Q: How does a small protein hold on to a site where exposed hydrophobic side chains lie among charged groups and loop backbone? The target is nucleoside diphosphate kinase.

Target sequence: MILEDSSGQRNTSKAELRSKSKMTEQTLFVVKPDGVQRKIVGEIISRFEKRGFNIVKLKMFTFTRSMAEEFYSAHKSKPFFEELVSFITSGRVVAVVIEGNNAIATTRLMIGSTKSFEAAPGTIRGDFGLGISDNIIHASDSKESFDKEVVVLFK

Starting minibinder: MEIEMNKKELAITVKGEILGLVENGDYSEESVQHVQRILEQLKEGKKEIQFKNVLVKVKKEDYKNVKEVYREAKKVFDEVIEDAAQ

The predicted pose of the binder on its target:
């Protein structure tokens, strides 16, 4: 028996750590009520699956007011806060957690410019946006945002 | 491209355009003017509303409701613009 032939185990642990780090990048997106109204939920999900992302969580729901207030808490002091809450609670949304390499940055590239008219053809906003500021889909902009948003959306 | 909408669909779509200014942080003259052009068409009670790339046809049963959509949207827009001016 080779007792302290641990070098093999040590090498395996390093590879496992690197593999886990790559495999654990997650992000989320939310198809908002106006996006769901456009009947593009299936198209959006299909694009991410075809790009090679794993779907980790998927649900369709209506925000409660409590959820919406938490989701938009950064805007709590703004005069339009009630309108943001009213908007996101006005219809069903679809929230999706996906996982893959560079998930946060890649998802935002696939969604396209926040200015719909500048979003390239082939992006979600470029293909389906109705106007300049079309707000049919949200995606986490950082790991910090993802960590906060996933708790709100998937409690 | 042309899309038909009832009152509810139109209201959600217009509100989404306005609130997108806030959520995207885009108060450029072009973006604000685009929203203003949508609001003017609603104020006039137009039965077809031109968004940038899409013509929205209002369903016949909701022609009388276009100005109501305007009034609600105008309130939201004014709140957004007043905040941006501070």
């Amino acid at each position: 028996m080779i007792l302290e032939d641990s070098s093999g185990q040590r090498n395996t642990s390093k590879a496992e750590l690197r593999s886990k780090s790559k495999m654990t990048e997650q992000t989320l997106f939310v198809v908002k009520p106006d996006g769901v109204q456009r009947k593009i939920v299936g198209e959006i999900i299909s694009r991410f699956e075809k790009r090679g992302f794993n779907i980790v969580k998927l649900k369709m729901f209506t925000f409660t007011r409590s959820m919406a207030e938490e989701f938009y808490s950064a805007h709590k002091s703004k005069p339009f806060f009630e309108e943001l809450v009213s908007f996101i609670t006005s219809g069903r949304v679809v929230a999706v957690v996906i996982e893959g390499n560079n998930a946060i940055a890649t998802t935002r590239l696939m969604i396209g410019s926040t200015k719909s008219f500048e979003a390239a053809p082939g992006t979600i906003r470029g293909d389906f946006g109705l106007g300049i500021s079309d707000n049919i889909i949200h995606a986490s902009d950082s790991k910090e945002s993802f960590d906060k948003e996933v708790v709100v959306l998937f409690k | 491209m042309e899309i038909e909408m009832n009152k509810k669909e139109l209201a959600i779509t217009v509100k989404g355009e306005i609130l997108g200014l806030v959520e995207n942080g885009d108060y450029s003259e072009e973006s604000v003017q685009h929203v203003q052009r949508i609001l003017e068409q609603l104020k006039e009670g137009k039965k077809e509303i031109q968004f940038k790339n899409v013509l929205v046809k209002v369903k016949k049963e909701d022609y009388k409701n276009v100005k109501e959509v305007y009034r609600e949207a105008k309130k939201v827009f004014d709140e957004v613009i007043e905040d941006a001016a501070q």

A: It has to cover greasy surface while finding partners for the polar groups it buries. The site includes the target's Phe80, Phe87 and Leu130, along with Lys32, Glu83 and Asp134. All structures and outcomes here are computed predictions, not laboratory measurements. Each candidate mutates the best binder so far, the incumbent, and is compared with it.

Q: What happens with M5S and I12N?

A: The candidate scores below the incumbent. The binder's Met5, on strand 1, hardly reaches the target anyway. Its Ile12, on helix 1, rests against target Asp34, whereas asparagine only grazes Phe87 and Ser90. That lost packing may be the cost.

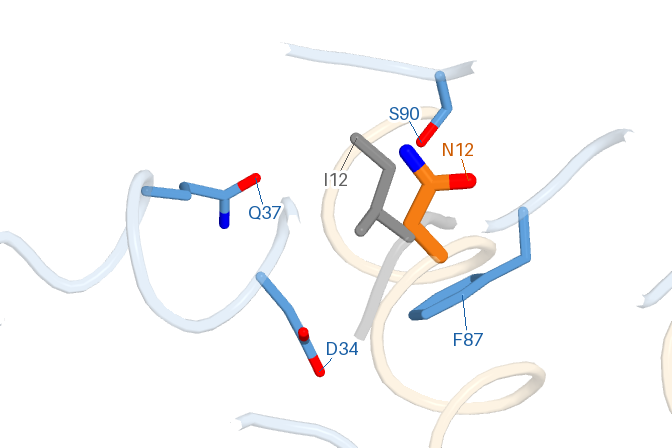
I12N, with the old side chain gray, the new one orange, and target Asp34, Gln37, Phe87 and Ser90 blue. The close-ups each come from a single predicted structure, whose polar contacts are dashed; the discussion ignores those that don't recur across predictions.

Q: And G16Y with D83Y?

A: These score far below. Tyrosine at 16 reaches target Lys32, Phe87 and Asn135, but nearby helix 1 loses its hydrogen bonds to target Gln37, suggesting crowding. On helix 3, replacing the binder's Asp83 also removes a salt bridge to target Lys78.

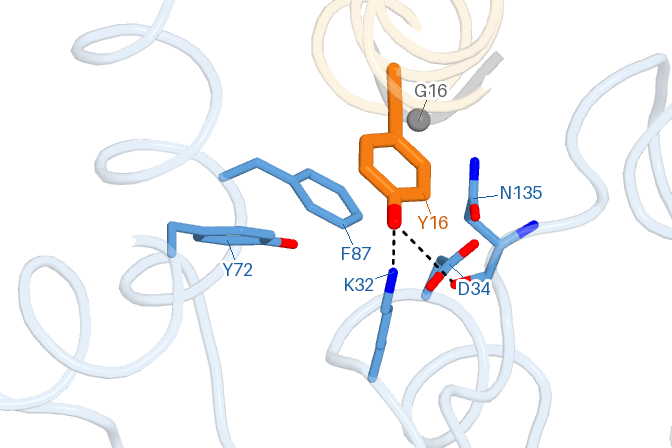
G16Y with target Lys32, Asp34, Phe87 and Asn135.

Q: How about E17L and L19F, both on helix 1?

A: The pair scores above the incumbent and is kept. Leucine at 17 gives up hydrogen bonds but removes a negative charge beside target Asp134. Phenylalanine at 19 retains contact with target Glu83, Leu84 and Phe87 and adds Phe80. Less repulsion and fuller hydrophobic packing could each contribute.

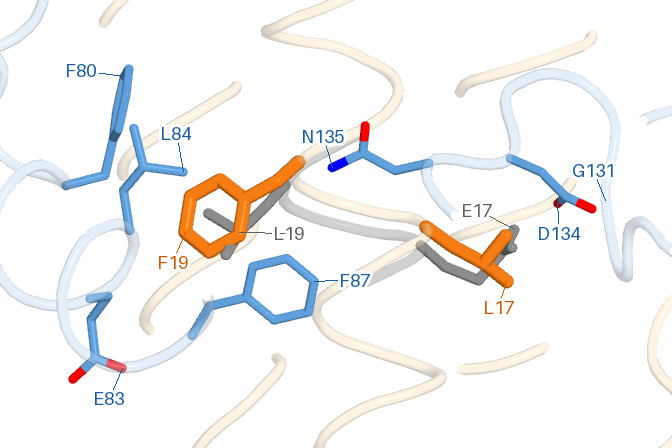
L19F and E17L with target Phe80, Leu84, Phe87 and Asp134.

Q: What about V22I with D83Q?

A: That candidate scores below. Isoleucine touches target Phe80 just as valine does. Glutamine stays against target Lys78 but, being neutral, cannot form the salt bridge. The binder's Glu23 also loses target Tyr72, so there is more than one possible cause.

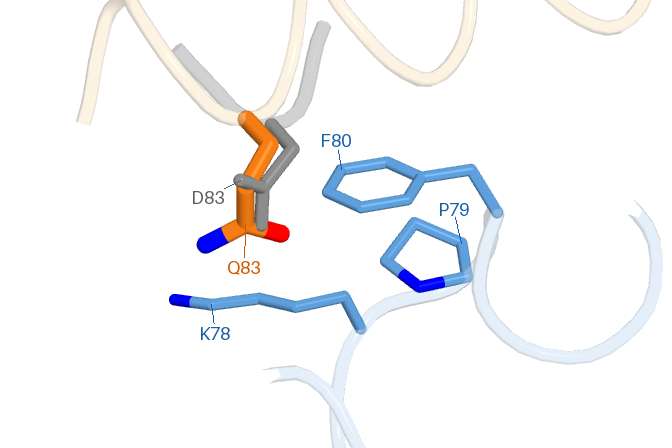
D83Q with target Lys78, Pro79 and Phe80.

Q: Does N24H with H34F change anything?

A: It scores about level, so the incumbent stays. Histidine at 24 preserves the hydrogen bond to target Asp134's backbone. Phenylalanine on helix 2 extends contact from target Gly131 to Leu130 and Ile132, without apparent benefit.

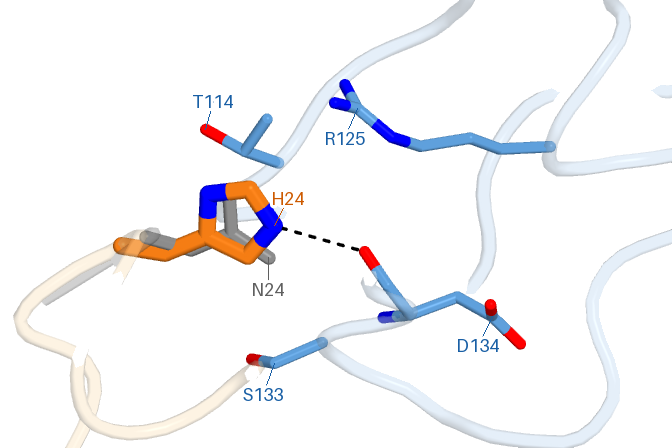
N24H with target Thr114, Ser133 and Asp134.

Q: And T13F with K52G?

A: They score below the incumbent. Phenylalanine on helix 1 meets target Asp34, Arg38 and Leu130 but cannot make threonine's hydrogen bond to Gln37. Glycine in the binder's loop abandons a salt bridge to target Glu118. Either loss could matter.

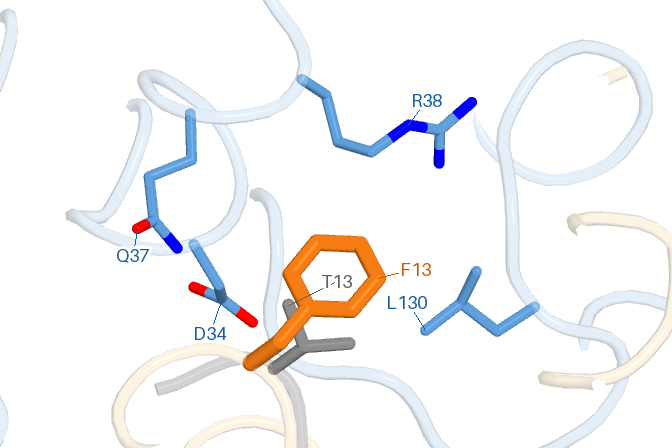
T13F with target Asp34, Gln37, Arg38 and Leu130.

Q: What does K52P do alone?

A: The two designs score much the same. Proline also drops the bridge to target Glu118, and sits against Gly131 instead. The bridge therefore looks dispensable, which shifts suspicion for the previous result toward T13F or glycine's flexibility.

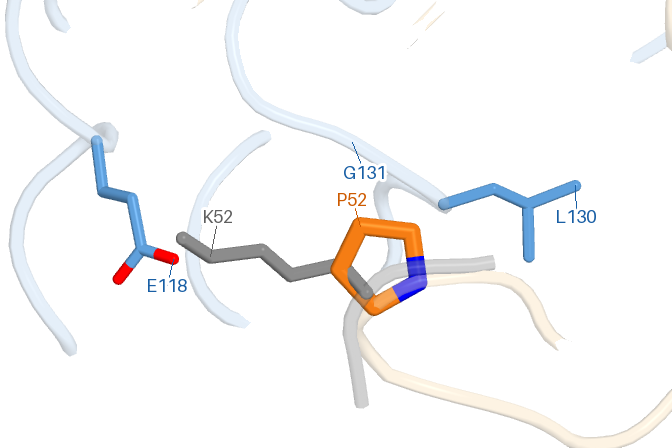
K52P with target Glu118, Leu130 and Gly131.

Q: What about G25E, in the loop after helix 1?

A: It scores above and becomes the incumbent. Neither residue holds a steady target contact, so direct contacts do not explain this. Elsewhere, the binder's Leu17, Glu23 and His34 gain packing on target Gly131, Asn135 and Ile132 respectively, while the bridge to Glu118 goes. Replacing glycine may steady the loop.

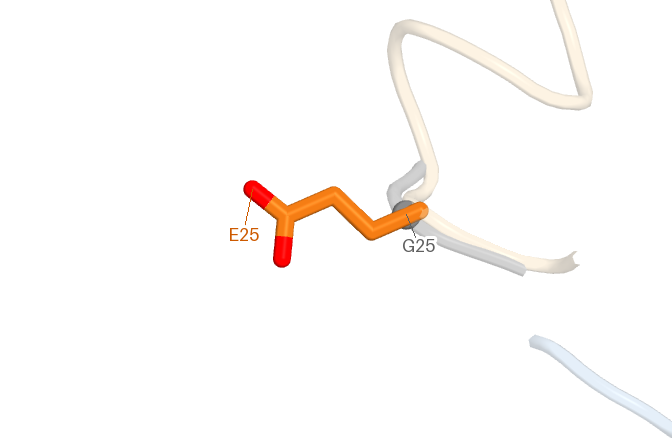
G25E, with no target residue close enough to draw.

Q: And L17Q?

A: This scores on a par, and leucine stays. Glutamine still touches target Leu130 and replaces other packing with hydrogen bonds to Asp134 and the Gly131 backbone. The position seems to accept either kind of uncharged side chain.

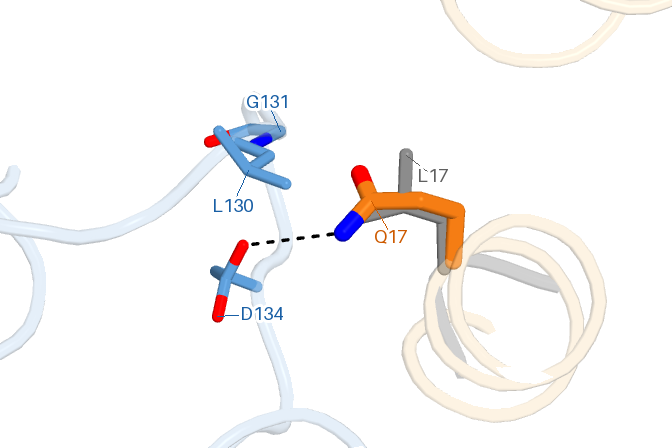
L17Q with target Leu130, Gly131 and Asp134.

Q: How do M5K and F19S fare?

A: They score far below. Lysine gains a hydrogen bond to target Gln37, but serine keeps only Phe87 of the target patch that phenylalanine covers. The binder's Asn24 also loses its bonds to the target backbone. Stripping the ring from that patch is the likelier cause.

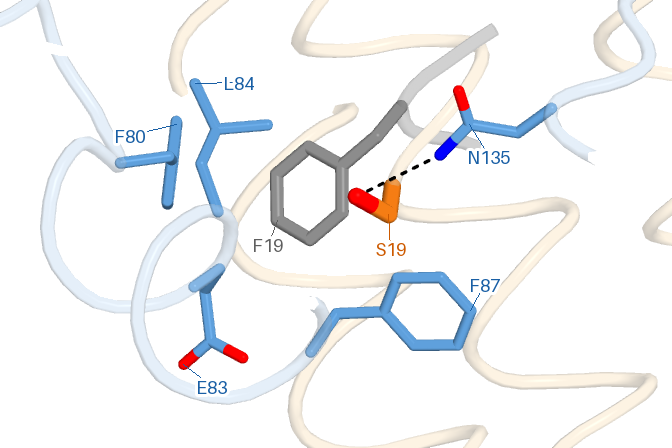
F19S with target Phe80, Glu83, Leu84 and Phe87.

Q: What about K15M and E79M?

A: Together they score above the incumbent and are carried forward. Methionine at 15 exchanges a salt bridge with target Glu83 for packing on Phe87. On helix 3, methionine at 79 lies against target Pro79, Phe80 and Glu83, where glutamate makes only glancing contact. Covering more hydrophobic surface plausibly outweighs the bridge, though neither mutation is tested alone.

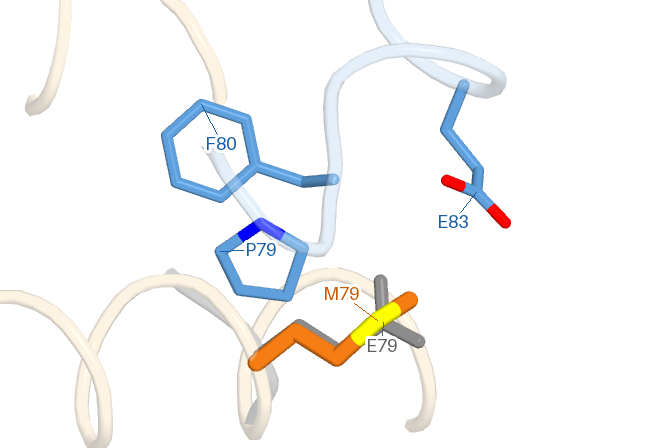
E79M with target Pro79, Phe80 and Glu83.

Q: And G20T with E23K, on helix 1?

A: The result scores far below. The binder's Glu23 forms a salt bridge with target Lys32 and hydrogen bonds to Tyr72 and Asn135. Lysine reverses the charge and trades all this for a bond to target His138. Threonine at 20 makes new contacts but loses glycine's backbone bond to target Ser133.

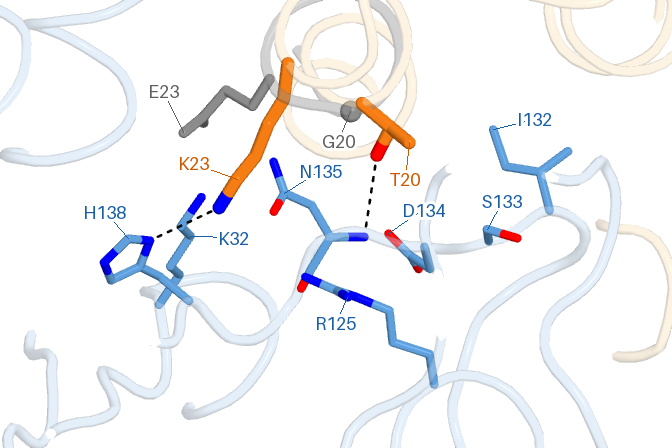
E23K and G20T with target Lys32, Ser133, Asn135 and His138.

Q: What happens with G20S and V80L?

A: This candidate scores below the incumbent. Leucine on helix 3 touches target Phe80 as valine does. Serine meets target Asp134, but the backbone bond to Ser133 again disappears, and the binder's Glu23 loses its bond to Asn135. Even a small side chain may crowd position 20.

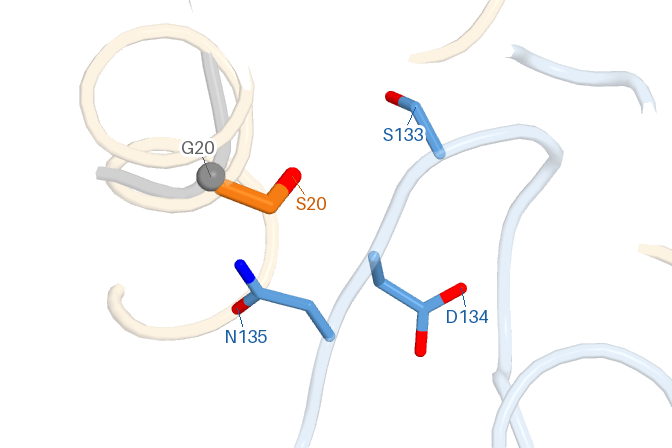
G20S with target Ser133, Asp134 and Asn135.

Q: How about S31A, on helix 2?

A: It scores about even and is not kept. Alanine settles against target Ile132, which serine only brushes, probably too small a gain to matter.

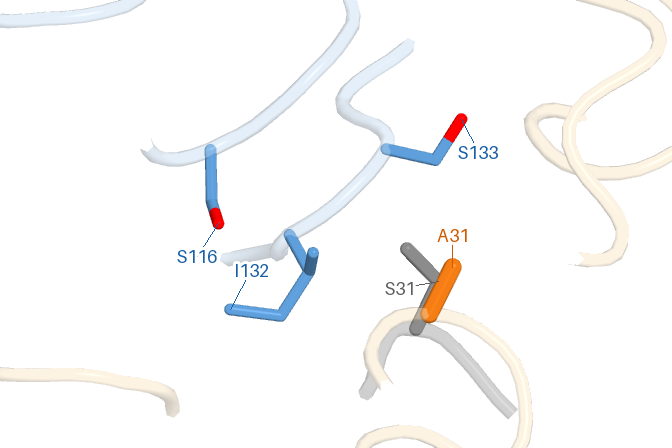
S31A with target Ser116, Ile132 and Ser133.

Q: And K52Q with K75R?

A: Neither design scores clearly above the other, so the incumbent stays. Glutamine touches target Gly131, and arginine on helix 3 forms a salt bridge with target Glu83. These gains may be offset elsewhere, as the binder's Asn24 loses a bond to target Ser133.

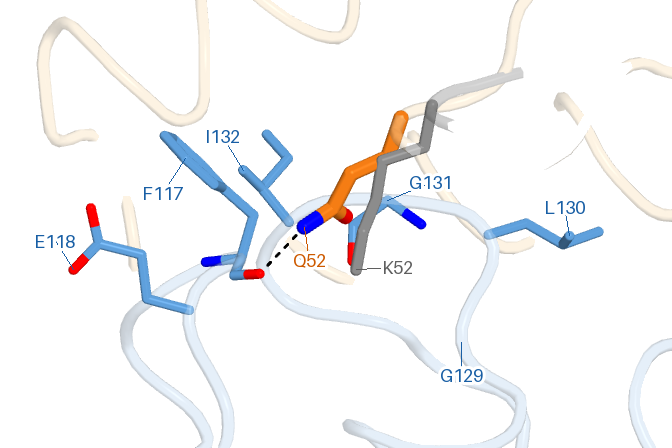
K52Q with target Leu130, Gly131 and Ile132.

Q: What do E23R and E30S do?

A: They score far below the incumbent. Arginine finds target His138 and Glu149 but leaves Lys32, Tyr72 and Asn135. Serine on helix 2 loosens contact with target Ile132. As with lysine, a positive charge at 23 seems ill suited beside target Lys32, even with a new salt bridge available.

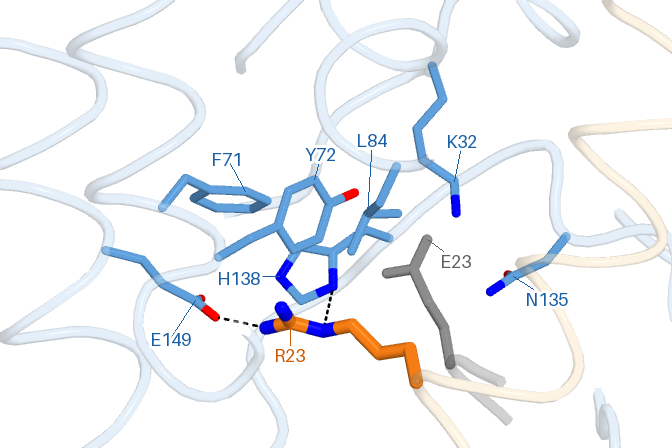
E23R with target Lys32, Tyr72, Asn135, His138 and Glu149.

Q: What about G16S with E23S?

A: The pair scores below. Serine at 16 gains a hydrogen bond to target Asp34 and touches Phe87, while serine at 23 holds no steady contact. Losing glutamate's network is the likely cost, and the smaller drop would fit removing the charge being milder than reversing it.

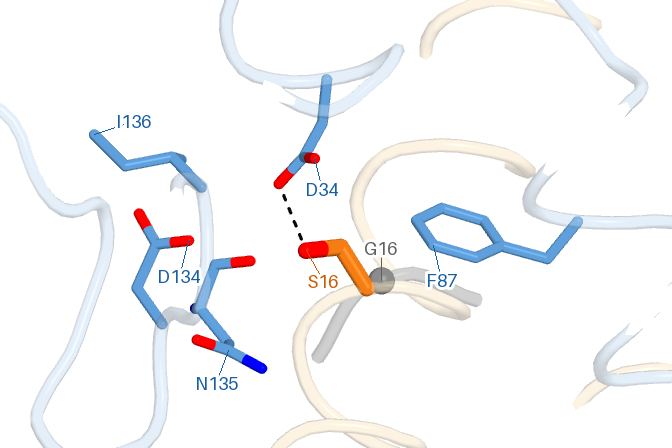
G16S with target Asp34, Phe87 and Asn135.

Q: And F51H, on strand 2?

A: Histidine scores below phenylalanine. The more polar ring leaves target Leu130 for Gly131, and the binder's Asn24 loses bonds to target Ser133 and Asp134. Hydrophobic contact with Leu130 may help seat that whole target loop.

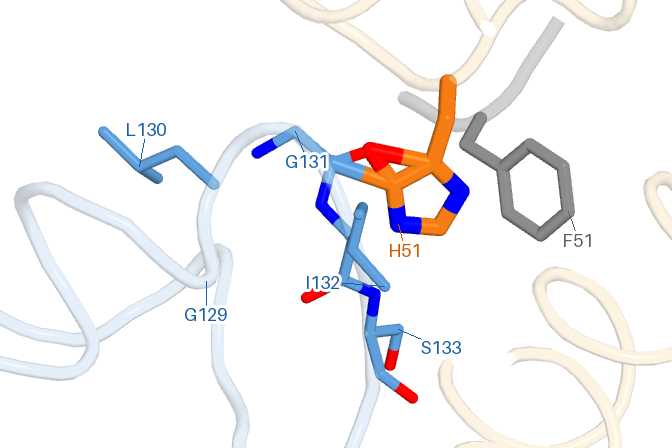
F51H with target Leu130, Gly131 and Ser133.

Q: Which design comes out best?

A: The one carrying E17L, L19F, G25E, K15M and E79M. It scores far above the start, with a confidently predicted interface.

Final sequence: MEIEMNKKELAITVMGLIFGLVENEDYSEESVQHVQRILEQLKEGKKEIQFKNVLVKVKKEDYKNVKEVYREAKKVFDMVIEDAAQ

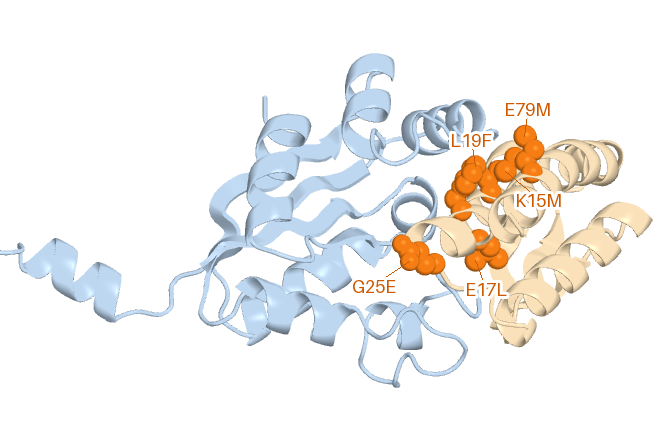
The final complex, with the target pale blue, the binder pale orange and side chains that differ from the start as orange spheres.

Q: What does this target want from a binder?

A: The predictions favor hydrophobic cover around the target's Phe80 and Phe87, supplied by the binder's Phe19, Met15 and Met79, and a nonpolar ring at binder position 51 against target Leu130. They also favor well-placed polar partners: binder Glu23 for target Lys32, Tyr72 and Asn135, binder Thr13 for target Gln37, and binder Asp83 for target Lys78. Within the binder, Ile12 and Gly20 look worth keeping, position 17 suits leucine or glutamine, and position 25 does better with glutamate than glycine.

Most of these preferences come from paired mutations and remain inferences. With that caution, the predictions argue against a positive charge at binder position 23, a small polar residue at 19, bulk at 16, and new contacts made at the expense of hydrogen bonds to the target's Ser133 and Asp134.